# Nanobody variants against a DUF928 protein

A tryptophan on a loop marks this site on the DUF928 domain-containing protein from Oscillatoriales, beside strands that mix small hydrophobic residues with charged ones.

Target sequence: MTPALLVFLATGWLEAGLLGNLVPRVVEGNSGRSPQPHQIQKQLNPVASDTVARFDPPDRGAPEGDVVDAAGTRGKCPQDALQPNPPLTVLVPRVTPDARDWAFTVSPRPTFWVYVPETVASEGLFVVRDRQWNDIYRQEVALPESGILELQLPDTVEELALEEDYRWQFAVICPPDGTGAPREVVAQGWVRRVEPTPSLIDQLQQQPERDRPLVYGQNGIWYESLSGLAHQRQATPDDPQLQQRWQDFLESAGLAEFSEFSLVN

Starting nanobody: QVQLVESGGGLVQPGGSLRLSCAASGFTISDLAMTWVRQAPGKGPEWIAVIDMDNYTKRTDSTKGRFTISRDNAKNTLYLQMTSLKPEDTALYYCAKDSLLLSFLPYRGPGTQVTVSS

Computed backbone of the complex, before any changes:
Amino acid sequence: MTPALLVFLATGWLEAGLLGNLVPRVVEGNSGRSPQPHQIQKQLNPVASDTVARFDPPDRGAPEGDVVDAAGTRGKCPQDALQPNPPLTVLVPRVTPDARDWAFTVSPRPTFWVYVPETVASEGLFVVRDRQWNDIYRQEVALPESGILELQLPDTVEELALEEDYRWQFAVICPPDGTGAPREVVAQGWVRRVEPTPSLIDQLQQQPERDRPLVYGQNGIWYESLSGLAHQRQATPDDPQLQQRWQDFLESAGLAEFSEFSLVN
Amino acid sequence: QVQLVESGGGLVQPGGSLRLSCAASGFTISDLAMTWVRQAPGKGPEWIAVIDMDNYTKRTDSTKGRFTISRDNAKNTLYLQMTSLKPEDTALYYCAKDSLLLSFLPYRGPGTQVTVSS
Repeated sequence: MTPALLVFLATGWLEAGLLGNLVPRVVEGNSGRSPQPHQIQKQLNPVASDTVARFDPPDRGAPEGDVVDAAGTRGKCPQDALQPNPPLTVLVPRVTPDARDWAFTVSPRPTFWVYVPETVASEGLFVVRDRQWNDIYRQEVALPESGILELQLPDTVEELALEEDYRWQFAVICPPDGTGAPREVVAQGWVRRVEPTPSLIDQLQQQPERDRPLVYGQNGIWYESLSGLAHQRQATPDDPQLQQRWQDFLESAGLAEFSEFSLVN
Repeated sequence: QVQLVESGGGLVQPGGSLRLSCAASGFTISDLAMTWVRQAPGKGPEWIAVIDMDNYTKRTDSTKGRFTISRDNAKNTLYLQMTSLKPEDTALYYCAKDSLLLSFLPYRGPGTQVTVSS
């Protein structure tokens, strides 16, 4: 039904929505999306100590493969004097037993984060690939000073498909040495887009904006929890509660060694 | 110098097994994704399996689970274990190293021939 009220308020209703279209898109109204039952089960386990920032990994099997201790790369550019410690590392959870480089997003275009160590290299490359290894997105990145770098998908990129696995990779492109193809130091992670569960939506609606990253983390939604905490820390760098949440969250995910690095451009 | 050298091919009877090896030098095989690809005469290349930096593996459905990729980091060597071989598996098999910068032209070896016939 398209009552005249909706047409008149189409600008006012949707469009008071358009005028107020700066509110978070986590809709209090109907989403219309069907929940994925396997995403609701025991992958999510909120606990009574929910005020501490933590990541509760989902209890979901990954595709076949061994779990390894480190997700990052082991190389360095030949021109760098020392092996970096920690190395180039994508910030993904290290606590999921069968797919430690694999994590959920509820965003069609999640934000990714990578630790870039000190290097003489000035160029990086951000690549997202589908399950068939096709490039979905490719971006040359000027390397900042050492620190944690934010990587975004522009709104011109096709949305990640629900329940599909995507690989994302970041490379440090070593300076040329005249011997052929440039050396690449690569780190990678995986992302799967899932529907938010009705429980997640309800919890997000009941919590202040400041606590939404905690809700995401408690519900096994890595990318939105990490990004939310990172953005809060960037916005208010002197807030000791936000710094503690960042540290606690990274520690809970096996990433404590990254908690003291700067967030860089 | 990046170099990949395949070995372990040869003539085998239908139903037999082979283990292909790919010895790598000039880089550490655990630093990037590694793949096995085959090419039969007169056909295009066919992707077989991948193992990534985290030991996650994926394989093509077309071999129906008969082929398994693995690696030995201490020997810097990639493997393809092939079982229940069939005449349609006859092809040149080669390994390849992924490259983000050169994503359309990955490093590969010269290959090792597998021939399945009685």

All structures and binding outcomes here are predictions, with no experiment behind them. Numbering runs sequentially along each chain, not by an antibody scheme.

At the start, binder A33 and V50 rest against that tryptophan, target W133. Each variant is built on the parent sequence, meaning the best design so far.

## N55→G/S103→G

Binder N55 in CDR2 lies against target V68, while S103 in CDR3 grazes target R129, D135 and R138. This variant is predicted to outperform the start by a wide margin and becomes the parent sequence.

The pose shifts, G55 makes a backbone-to-backbone hydrogen bond with target V68, and binder D54 gains a hydrogen bond to target Q188. G103 has no lasting contact. Glycine may let CDR2 approach more closely, though neither replacement is tested alone.

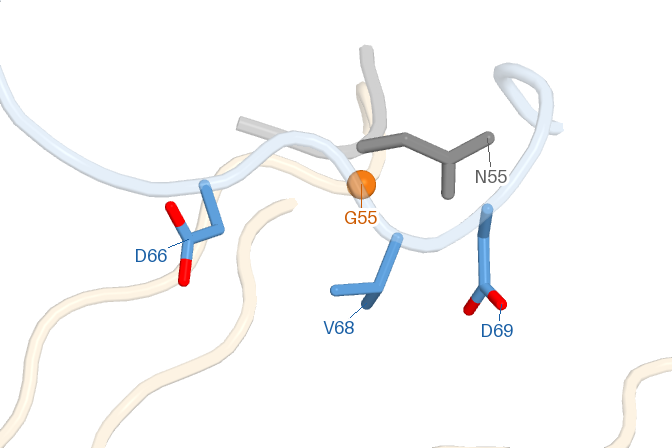
N55→G near target D66, V68 and D69, with the old side chain gray, the new residue orange and target residues blue. Only one of the repeated predictions is pictured each time, with dashes for its possible hydrogen bonds; only those that persist from model to model count as bonds in the text.

## D52→I/D98→Y

Binder D52 forms a salt bridge with target R167 and a hydrogen bond with Q188, while binder D98 pairs with target R129. Predicted binding verdict: much worsened.

No reliable pose emerges. Removing both carboxylates probably leaves the two arginines without partners.

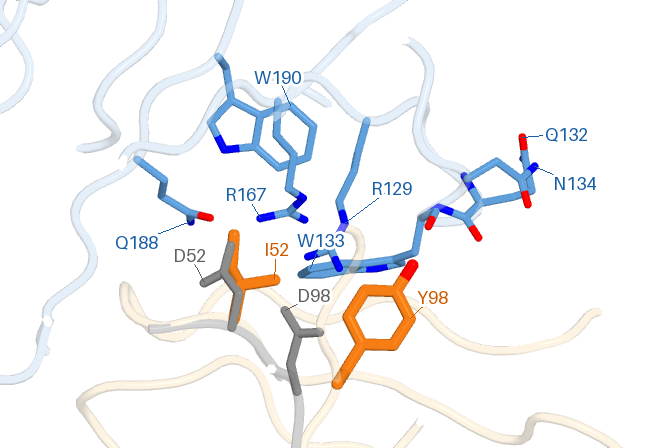
D52→I/D98→Y laid onto the parent pose, near target R129, W133, R167 and Q188.

## K58→R

Binder K58 in CDR2 sits near the like charge of target R131. With arginine here, the binder's hold is expected to stay about the same, so lysine remains.

R58 hydrogen-bonds to the backbone of target R131, but the charge repulsion presumably persists.

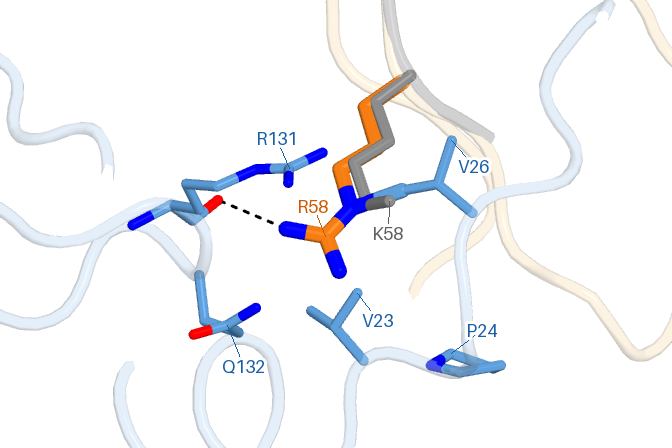
K58→R near target R131 and Q132, with the old binder laid onto the new pose.

## K58→S

The same lysine beside target R131 now becomes small and neutral. Against the parent sequence, K58→S likely wins on predicted binding, and it is carried forward.

S58 only brushes target R131 and W133, while binder I51 and N73 gain contacts with target V68 and D69, respectively. Since arginine only ties, relief from repulsion is a plausible explanation.

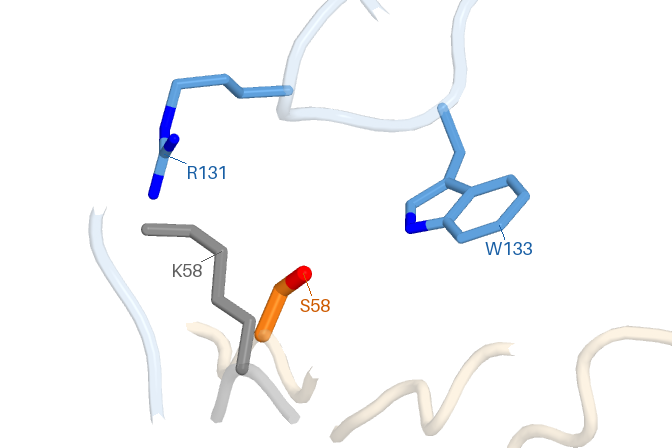
K58→S beside target R131 and W133.

## D52→Y/T57→L

Binder D52 touches target W133 and bonds with R167 and Q188. Binder T57 shares a backbone hydrogen bond with target D66. The variant is predicted to fall far short of the parent sequence.

It cannot be placed with confidence. Both variants lacking D52 behave this way, suggesting that the aspartate anchors CDR2, although each carries a second replacement.

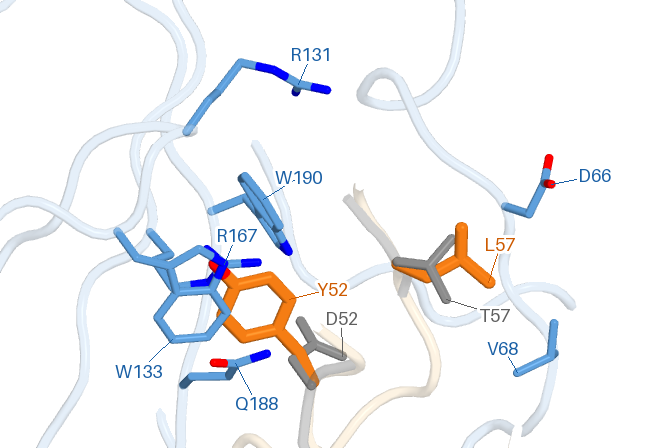
D52→Y/T57→L laid onto the parent pose, near target D66, W133, R167 and Q188.

## T57→Y/D98→L

Binder T57 bonds to the backbone of target D66, and binder D98 bridges to target R129. Computed verdict on binding: far worse.

Y57 packs and hydrogen-bonds with target D66, and L98 meets target W133. Binder L100, L101 and F104 each lose some packing. The missing salt bridge may unsettle CDR3, but the tyrosine could share the blame.

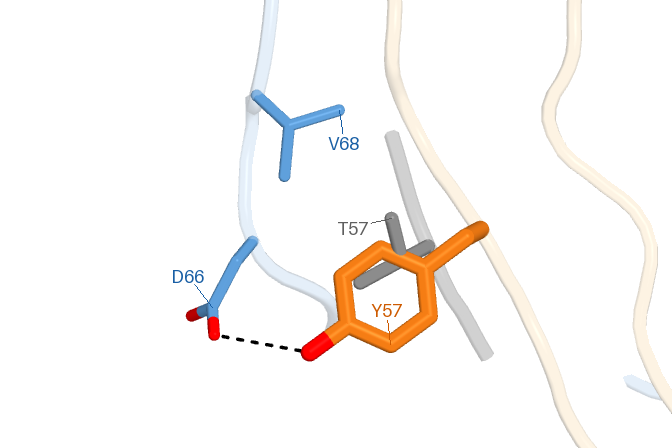
T57→Y beside target D66 and V68.

## L32→F/S58→R

Binder L32 in CDR1 rests on target V186, and S58 skims target R131 and W133. With both replacements present, the modelled hold loosens.

F32 reaches target E184 as well as V186. R58 touches target R131 and bonds to its backbone, but restores the like-charge pairing. That is the likelier cost, given the earlier results at position 58.

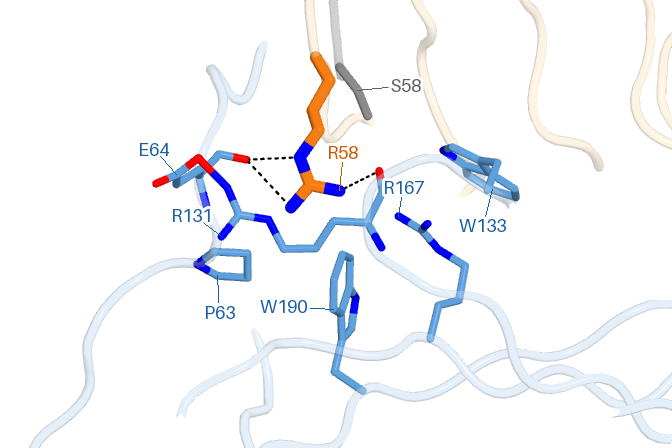
S58→R among target E64, R131, W133 and R167.

## L32→F/P106→G

Binder L32 contacts target V186, whereas P106 in CDR3 has no persistent target contact. Against the parent sequence, this pair is a predicted win on binding, and both replacements are kept.

F32 again spans target E184 and V186, and G106 stays off the interface. Binder L100 gains target L125 and A171, and binder L102 gains target A181, although binder R59 loses a salt bridge to target D66. The broader ring, a more flexible CDR3 or both could account for the gain.

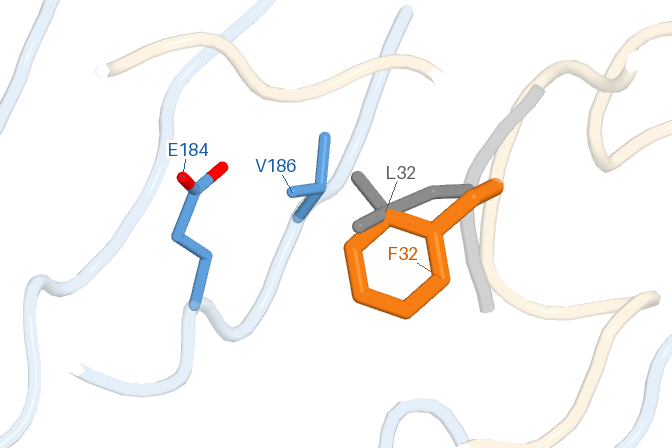
L32→F beside target E184 and V186.

## M53→L/D98→Q

Binder M53 in CDR2 lies across target R74, V186 and Q188, and D98 pairs with target R129. This variant is predicted to underperform the parent sequence badly.

L53 trades contact with target R74 for a backbone bond to G72. Q98 hydrogen-bonds to target Q169 but cannot offset the charge of R129, which may be the larger loss.

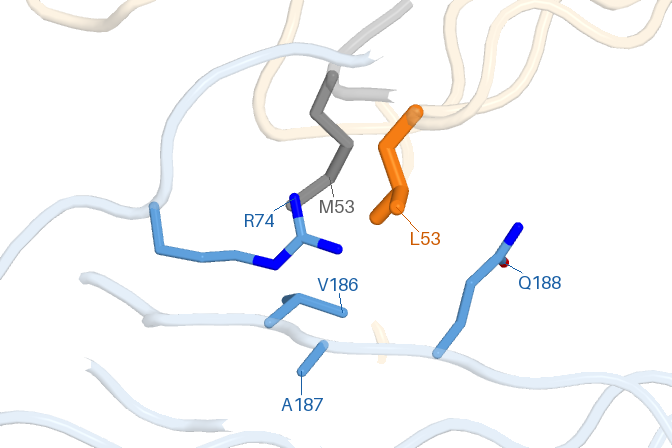
M53→L near target R74, V186 and Q188.

## D31→E/D98→Q

Binder D31 in CDR1 lightly touches target T73 and V186, while D98 holds target R129. Predicted binding verdict: sharply worsened.

E31 gains a salt bridge with target R183, and Q98 settles against target W133. Every variant lacking D98 fares much worse, whatever accompanies it. This suggests that a new ion pair elsewhere is no substitute.

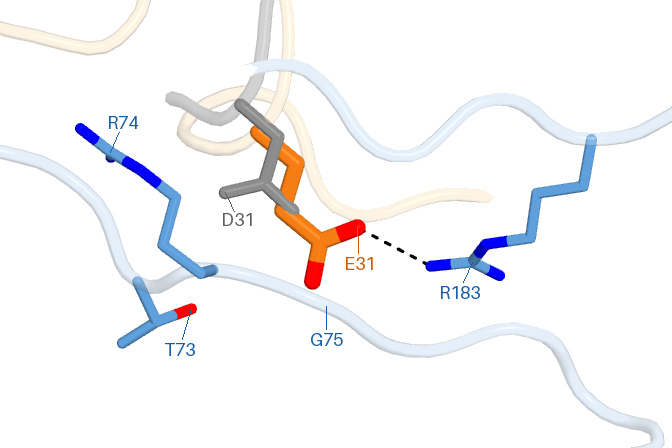
D31→E near target T73, R74 and R183.

## T57→K/L100→E

Binder T57 now grazes target E64 and G65. L100 in CDR3 nestles among target L125, V127, Q169, A171 and V186, with its backbone bonded to R138 and E184. Given these replacements, the hold is expected to loosen greatly.

K57 contacts target D66. E100 keeps the backbone bonds and most of the packing, but brings a negative charge into a hydrophobic patch near target E184. Shedding water there, beside a like charge, is probably costly, though K57 may contribute.

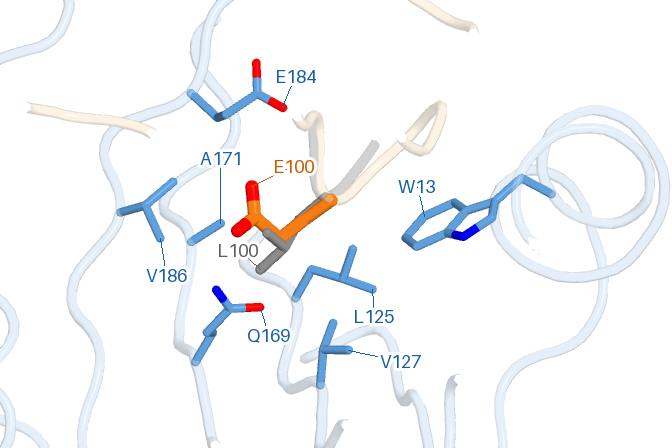
L100→E among target L125, V127, E184 and V186, with the old binder laid onto the new pose.

## L101→Y

Binder L101 in CDR3 touches target I173, P182 and E184. The tyrosine variant roughly matches the parent sequence in predicted binding and is not adopted.

Y101 keeps the backbone bond to target E184 and exchanges packing on that residue for L125 and A181. Binder D54 loses its salt bridge with target R74. Position 101 appears to accept a larger ring without net benefit.

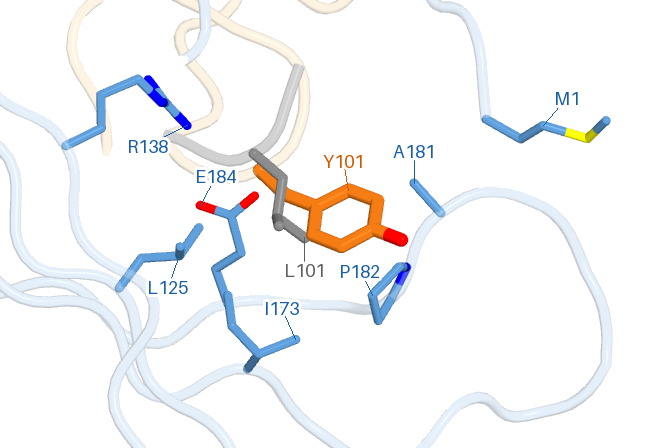
L101→Y near target L125, I173, A181 and P182, with the old binder laid onto the new pose.

## F32→L/L100→F

Binder F32 covers target E184 and V186, and L100 fills the patch around target V127. Modelled verdict on binding: worsened.

L32 makes only glancing contact. F100 keeps leucine's partners, but binder L101 and L102 lose some packing. The ring may crowd CDR3, or the smaller residue at 32 may explain the loss.

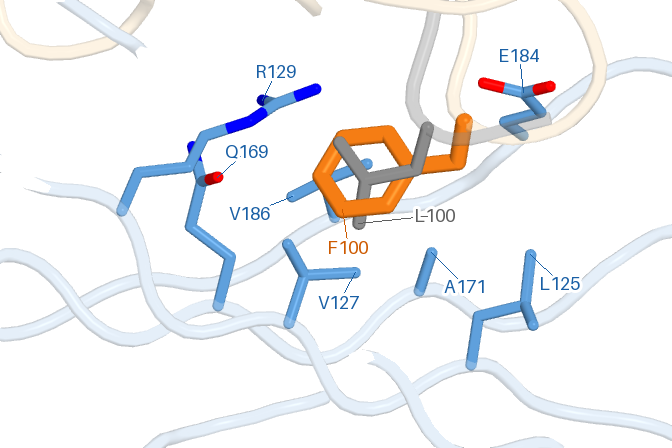
L100→F among target L125, V127, Q169, A171 and V186.

## S99→N

Binder S99 in CDR3 hydrogen-bonds to target E184. With asparagine in its place, the predicted hold loosens.

N99 merely brushes target P182 and E184, and binder L100 loses target L125 and A171. The short hydroxyl side chain probably both secures the glutamate and helps seat the neighboring leucine.

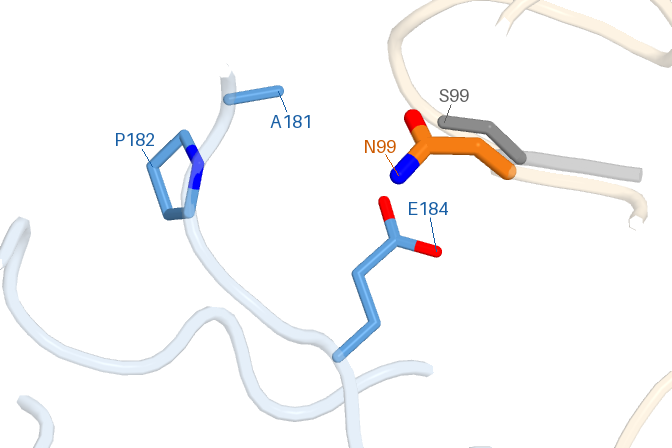
S99→N beside target A181, P182 and E184.

## L102→T/F104→L

In CDR3, L102 leans on target A181 and F104 on target W133. Against the parent sequence, this pair likely ties on computed binding and is set aside.

T102 makes no sustained contact, while L104 still meets the tryptophan. Both positions seem fairly tolerant.

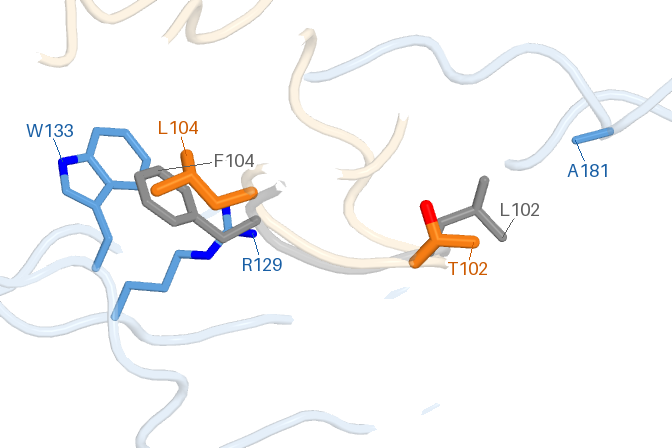
L102→T/F104→L near target R129, W133 and A181.

## T57→M

Binder T57 has only slight contact with target E64 and G65. Carrying methionine, the binder is predicted to roughly match the parent sequence, so threonine stays.

M57 meets target V68 and shares a backbone hydrogen bond with D66, while binder M53 loses target R74. These changes may cancel.

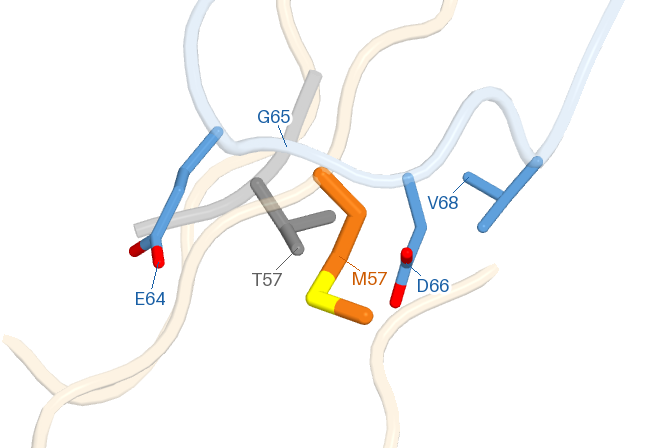
T57→M near target E64, G65, D66 and V68.

## L32→F/N55→G/K58→S/S103→G/P106→G

The best design overall carries these five replacements. Its interface is confidently modelled, and it is predicted to bind far better than the start.

Final sequence: QVQLVESGGGLVQPGGSLRLSCAASGFTISDFAMTWVRQAPGKGPEWIAVIDMDGYTSRTDSTKGRFTISRDNAKNTLYLQMTSLKPEDTALYYCAKDSLLLGFLGYRGPGTQVTVSS

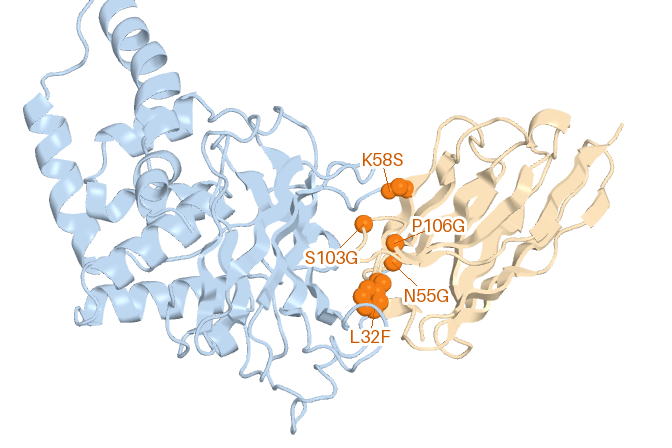
The final complex, with the target pale blue, the binder pale orange and side chains that differ from the start as orange spheres.

## What this target wants

The predictions favor aspartates at binder positions 52 and 98, facing target R167 and R129, although neither is replaced alone. In CDR3 they favor serine at 99 to bond with target E184, leucine at 100 for the hydrophobic patch on the strands, and leucine or tyrosine at 101. Binder A33, V50 and a hydrophobic residue at 104 surround target W133, while binder F32 and M53 cover target V186.

They also favor a small neutral residue at binder 58. Glycines at 55, 103 and 106 accompany gains, but their separate contributions are unresolved. The changes to avoid, by these predictions, are removing either aspartate, placing positive charge beside target R131, exchanging binder S99 for a longer amide, and putting an acid at binder 100.